Side-chain replacements in a minibinder against the ATP synthase epsilon chain

The target was the ATP synthase epsilon chain from Chloroflexota: MSFTLEIVTPERLTWSGEATALVLPTVDGEVGILPKHEPYVTVLGLGEGRITTKDGGVELLAIIGGFVQVRPDRVLVLAESADLAADLDLTAIEKAKAEAEQALAQVDQADPGAVATARAAMARALLHLNVAERRRRRG

The starting binder was: DDDIEEELDEAGLSASEKKELTALFKKLYSAQHNGDEEEYREAKREFRRLLAEIFVQIDDAEQRLFFINFYRKVKKSLKGLFS

Computed backbone of the complex, before any changes:
Amino acid sequence: MSFTLEIVTPERLTWSGEATALVLPTVDGEVGILPKHEPYVTVLGLGEGRITTKDGGVELLAIIGGFVQVRPDRVLVLAESADLAADLDLTAIEKAKAEAEQALAQVDQADPGAVATARAAMARALLHLNVAERRRRRG
Amino acid sequence: DDDIEEELDEAGLSASEKKELTALFKKLYSAQHNGDEEEYREAKREFRRLLAEIFVQIDDAEQRLFFINFYRKVKKSLKGLFS
Repeated sequence: MSFTLEIVTPERLTWSGEATALVLPTVDGEVGILPKHEPYVTVLGLGEGRITTKDGGVELLAIIGGFVQVRPDRVLVLAESADLAADLDLTAIEKAKAEAEQALAQVDQADPGAVATARAAMARALLHLNVAERRRRRG
Repeated sequence: DDDIEEELDEAGLSASEKKELTALFKKLYSAQHNGDEEEYREAKREFRRLLAEIFVQIDDAEQRLFFINFYRKVKKSLKGLFS
């Protein structure tokens, strides 16, 4: 038993296919979605997404905000950013993490906007690293 | 801002929906600048609830992309909206 899943960003269709389970980071916590789930809509947070595909595989991805609409036979994820672990470049992620660390070290603490921007960049880098490393450990 | 309103138009939102979103966005922006954490948290919950309600009503793929672009821009303007 499965449901149709689409994960879309402004730039592309990140994932499309049949899934037997989906785990998503929401603003209300982590949510697990199975086939025949009651209708459900919410706002996505920042975190790891996990797709159990129809053939039993697992796809990991980094999700950075958006919306999810759940219906019994289909799920639509409209993400601000969604990156499959398989597509992540670990070298680029380490560089982004180092840059975010430098920005945090140099930020004017009296400028709340600059602090928030630097923290967001760090949170994104850490999420990408965690998702990429989790995939590597499995593999 | 003109970019934000244009994306709401392209997403197919009604005049009523645009007005309500704009009002909540202004409330959030004001609360953030005033440092009123309780007002900000309450307005944030209202804003998220309205966004989810509107998202459910958008059936067109292209309109959804404009909607999420709007959301991206709002989040960039409102630090900590979903932190």

Nothing was tested at the bench, so all structures and effects on binding are model predictions.

1. The first step combined V56E and Y71F. The binder's V56, in helix 3, touched target V41, and its Y71, in helix 4, lay against target F67 and E80. The pair was predicted to reduce affinity, so the starting design remained the baseline, the best so far. E56 added hydrogen bonds to the backbone of target Q69 and R71, and F71 reached target G66, but binder I68 lost target F67, A79 and E80. That loss perhaps outweighed the gains.

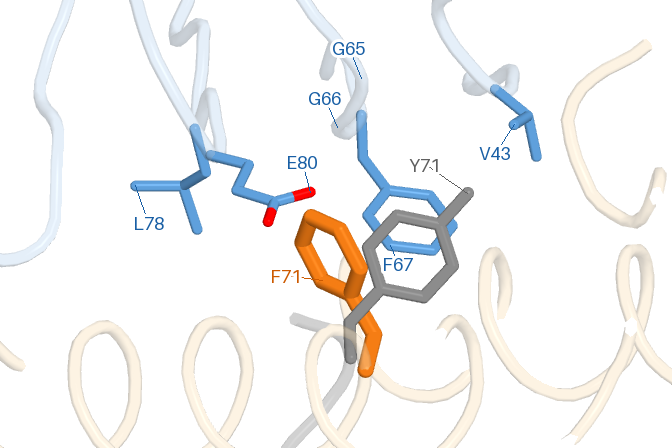
Y71F near target G66, F67 and E80, with the old side chain gray, the new one orange and target residues blue. Dashes in these pictures mark polar contacts in a single prediction; a bond that most other predictions lack is treated as absent in the text.

2. Next came F55W with R72K. Binder F55 covered target V41, F67, V68, Q69, L76 and L78, while R72 touched target P10, formed a salt bridge with E11 and hydrogen-bonded to the backbone of E80. In this variant, predicted recognition of the target was far poorer. No reliable binding arrangement emerged. Tryptophan's bulk or lysine's more limited hydrogen bonding could have been responsible.

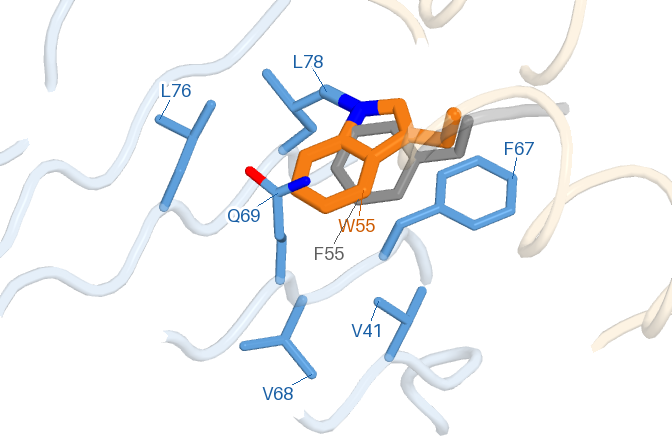
F55W beside target V41, F67, Q69, L76 and L78.

3. I68T changed a helix 4 residue nestled among target P10, F67, L78, A79 and E80. The expected effect on affinity was strongly detrimental. The model could not place the binder with confidence, plausibly because threonine brought a hydroxyl and less bulk to a largely hydrophobic site.

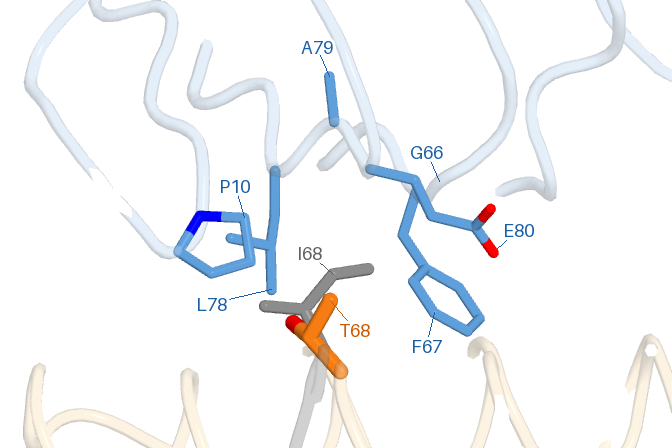
I68T among target P10, F67, L78, A79 and E80.

4. L51G removed a helix 3 side chain that rested on target F67. The replacement was predicted to enhance affinity, and it joined the baseline. G51 only grazed that ring, but neighbouring A52 now met it, while the binder's K79 and F82 lost target G113 and V27, respectively. Glycine usually destabilises helices, but here the space may have let helix 3 settle closer.

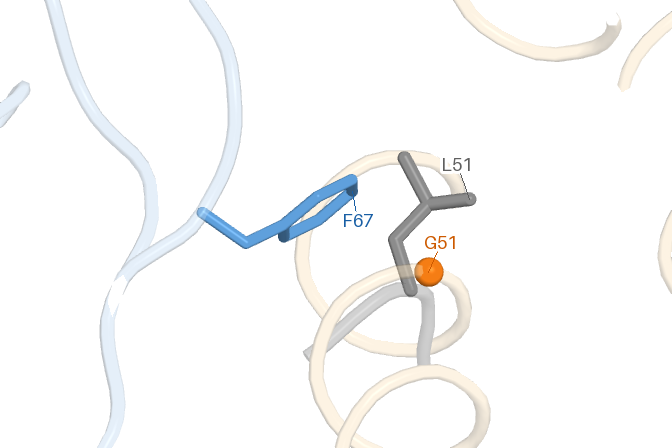
L51G next to target F67.

5. This step paired F67L and I68V in helix 4. The binder's F67 touched the target's own F67, and I68 occupied its site between target P10, F67 and L78. Modelled recognition was much poorer, with no dependable placement. Both side chains stayed hydrophobic but shrank, suggesting that filling the space mattered, though neither could be blamed alone.

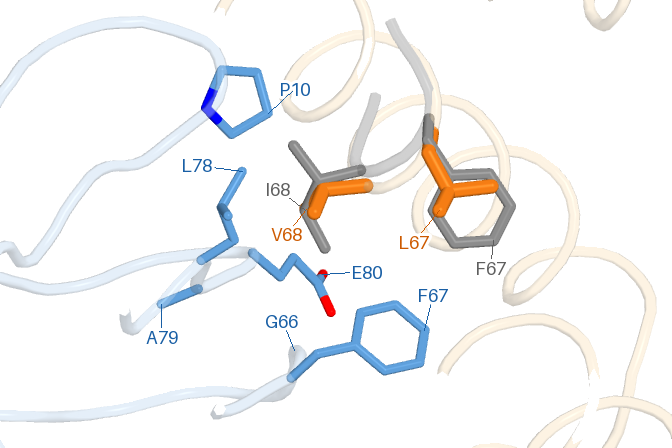
F67L and I68V near target P10, F67, L78 and E80.

6. R64K altered a helix 4 arginine that lay across target L76 and L78, close to the like charge of target R71. The computed effect on affinity was severely detrimental, and the complex was left uncertain. Lysine kept the charge, so arginine's length and flat guanidinium group were probably what suited those leucines.

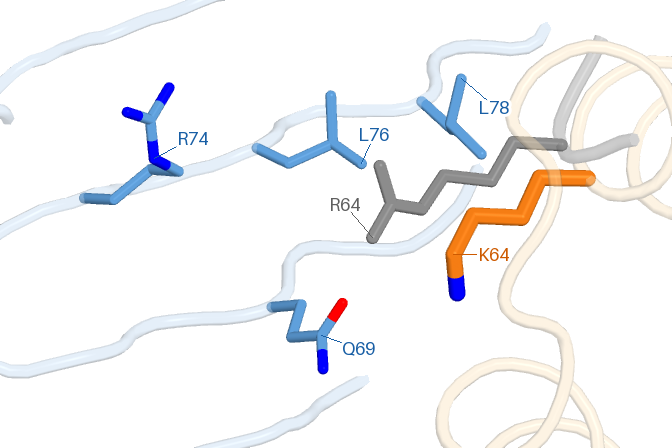
R64K near target Q69, R74, L76 and L78.

7. I68T was then tried on the baseline carrying L51G, where the isoleucine still touched target P10, F67 and L78 through E80. It was predicted to cut affinity sharply. Again there was no trustworthy arrangement, so the room made at binder position 51 apparently did not relieve the need for hydrophobic bulk here.

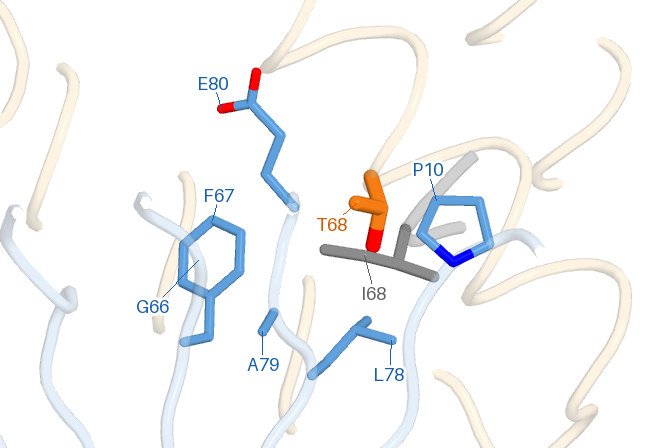
I68T facing target P10, G66, F67 and L78.

8. N69P replaced a helix 4 asparagine in contact with target P10. Predicted recognition was far poorer in this variant, which had no convincing docked position. Proline lacks a backbone amide hydrogen, and it probably distorted the helix that presented binder I68 and R72.

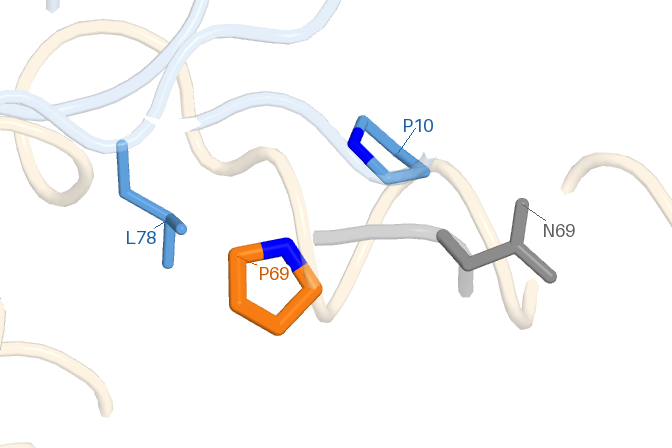
N69P laid onto the earlier design's pose, near target P10 and L78.

9. H33N and L65R came together. Binder H33, in helix 2, had no consistent target contact, and L65, in helix 4, only brushed target V8, T9, P10 and L78. The expected effect on affinity was strongly beneficial, and both entered the baseline. R65 lay against target V8, P10 and E11 and hydrogen-bonded to the backbone of T9, P10 and E11. The binder's K79 regained target G113, and its L81 reached A116. Since N33 stayed clear of the target, arginine's hydrogen bonds were the likelier cause, though the two replacements were not separated.

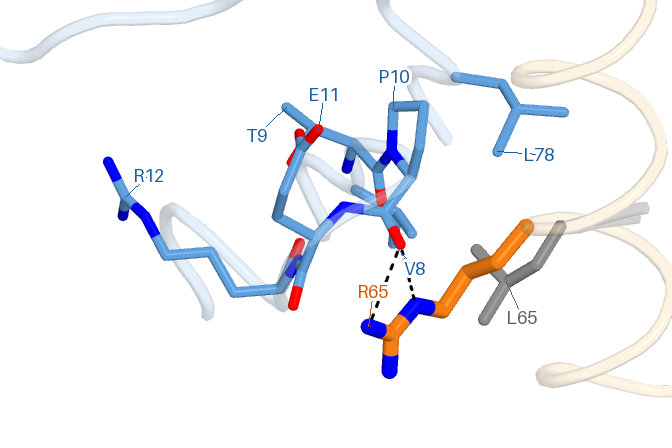
L65R alongside target V8, T9, P10 and E11.

10. The next step joined R48Y and K75M. Binder R48, in helix 3, touched target V27 and V43, and K75, in helix 4, formed a salt bridge with target E80. The pair was predicted to lower affinity and was not kept. The binder sat differently: Y48 touched target V43, G66 and F67 and hydrogen-bonded to E80, while M75 met P10, L78, A79 and E80. These contacts apparently did not repay the loss of V27 and the salt bridge.

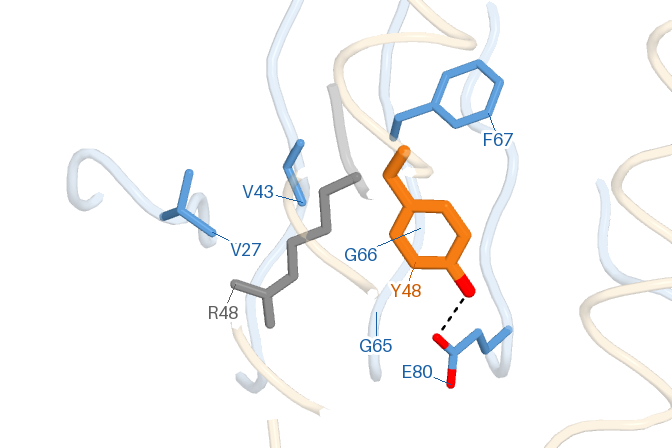
R48Y near target V27, V43, F67 and E80.

11. A61L enlarged a helix 4 residue with no regular target contact. In this variant, predicted recognition was essentially intact, and the baseline stood. L61 reached target V8, while binder K79 lost a backbone hydrogen bond to target T117. A little hydrophobic contact at the rim seemed to buy nothing overall.

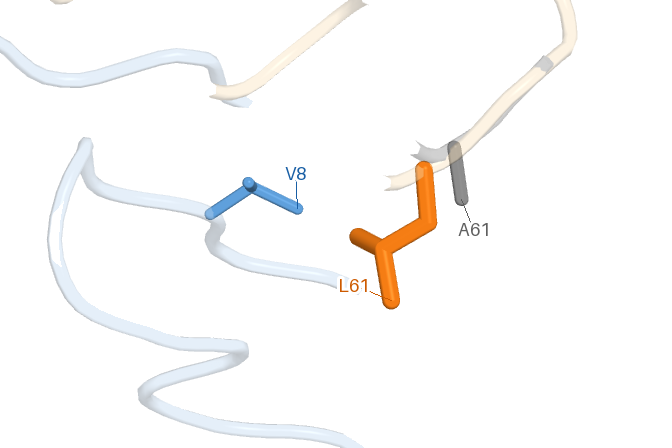
A61L beside target V8.

12. Then came V56L with R64K. Binder V56 now touched target V41 and Q69, and R64 covered target L76 and L78, near the positive R74. The modelled effect on affinity was heavily detrimental, and the binder's position was unresolved. R64K had done as badly alone, so this said little about V56L.

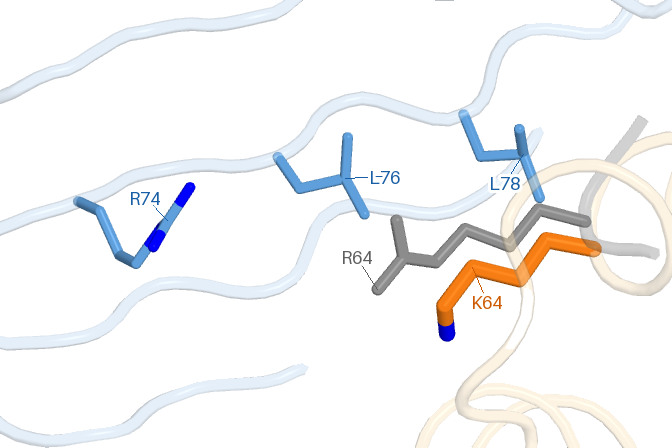
R64K by target R74, L76 and L78.

13. R72K, by itself, replaced the binder arginine linking target P10, E11 and the E80 backbone. It was predicted to reduce affinity greatly. K72 merely touched E80, without the salt bridge or hydrogen bond. The binder's R65, K79 and L81 also lost contacts with target V8, T117 and A116, respectively. Arginine's forked tip could presumably engage several partners in a way lysine's amine could not.

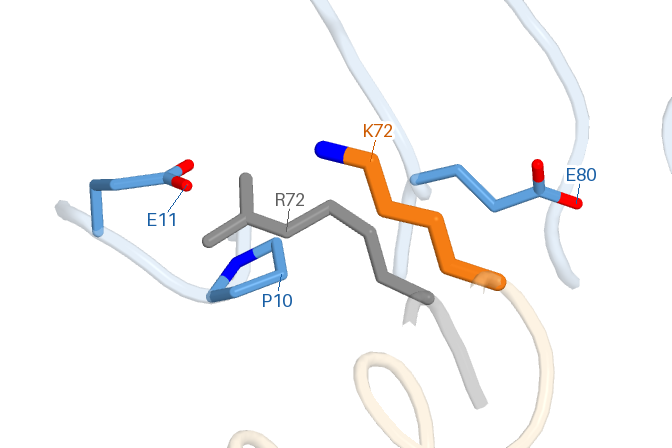
R72K near target P10, E11 and E80.

14. I68T returned, now with R65 in the baseline and the isoleucine still against target P10, F67, L78, A79 and E80. Computed recognition was much poorer, and no credible complex formed. The added hydrogen bonds nearby seemingly could not substitute for this hydrophobic anchor.

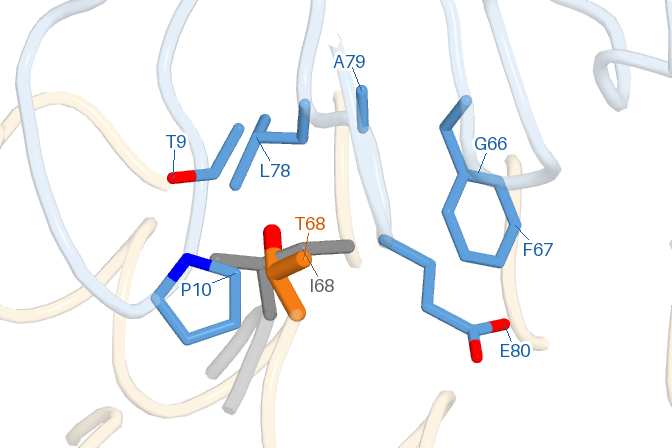
I68T surrounded by target T9, P10, F67, L78 and E80.

15. R48Y alone replaced the binder arginine lying over target V27 and V43. The predicted effect on affinity was strongly detrimental, more so than alongside K75M. Y48 kept V43 and hydrogen-bonded to target E80 but lost V27, and the binder's K79 and L81 lost their links to target T117 and A116. The rigid ring may have fitted the valines less well than a flexible chain, although the contacts did not clearly explain the milder result with K75M.

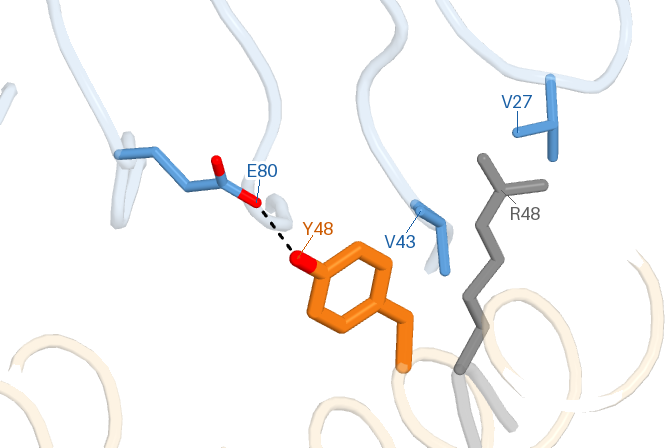
R48Y with target V27, V43 and E80.

16. R64K was combined with I68T, changing the binder residues over target L76 and L78 and in the site beside target P10 and F67. The pair was predicted to weaken affinity greatly. K64 hydrogen-bonded to target Q69 and kept L76 but lost L78, while T68 lost target A79 and E80. Binder A52 also left target F67, and F55 left V68 and Q69. The smaller side chains probably loosened the whole central patch.

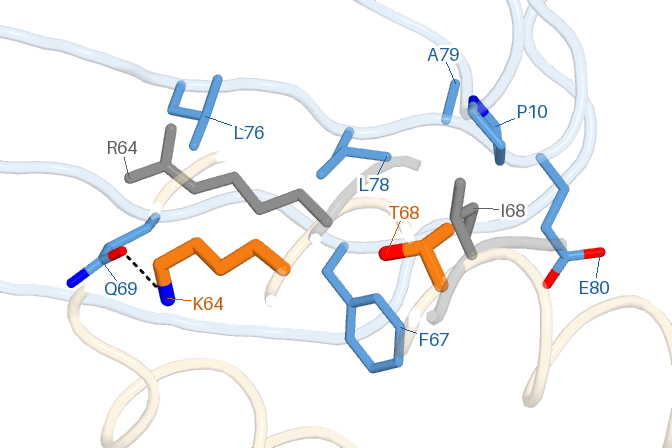
R64K and I68T near target P10, F67, Q69, L76 and L78.

The best design overall came from step 9 and carried H33N, L51G and L65R. It had a confidently modelled interface and was predicted to bind far better than the start.

Its sequence was: DDDIEEELDEAGLSASEKKELTALFKKLYSAQNNGDEEEYREAKREFRRLGAEIFVQIDDAEQRRFFINFYRKVKKSLKGLFS

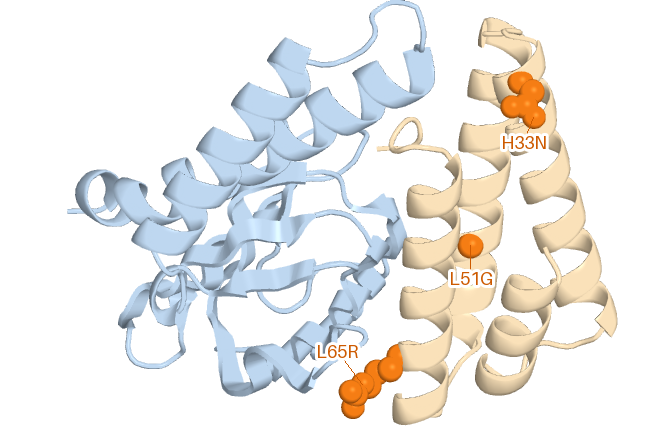
The final complex, with the target pale blue, the binder pale orange and side chains that differ from the start as orange spheres.

So what did this target want? The predictions favored hydrophobic cover for its strands around F67, L76 and L78, supplied by the binder's F55, F67 and especially I68. They favored a small residue at binder position 51, with A52 meeting the target's ring. Around that core they favored arginines: binder R48 over target V27 and V43, R64 over the leucines, R72 bridging E11 and the E80 backbone, and probably R65 bonding to the backbone from T9 to E11. Binder K75 added a salt bridge to target E80.

The predictions argued against threonine at binder position 68, lysine at 64 or 72, tyrosine at 48, proline at 69, and shrinking 67 and 68 together. Keeping the charge or adding a contact was not enough; the model seemed to favor side chains with the reach and shape to hold the existing fit.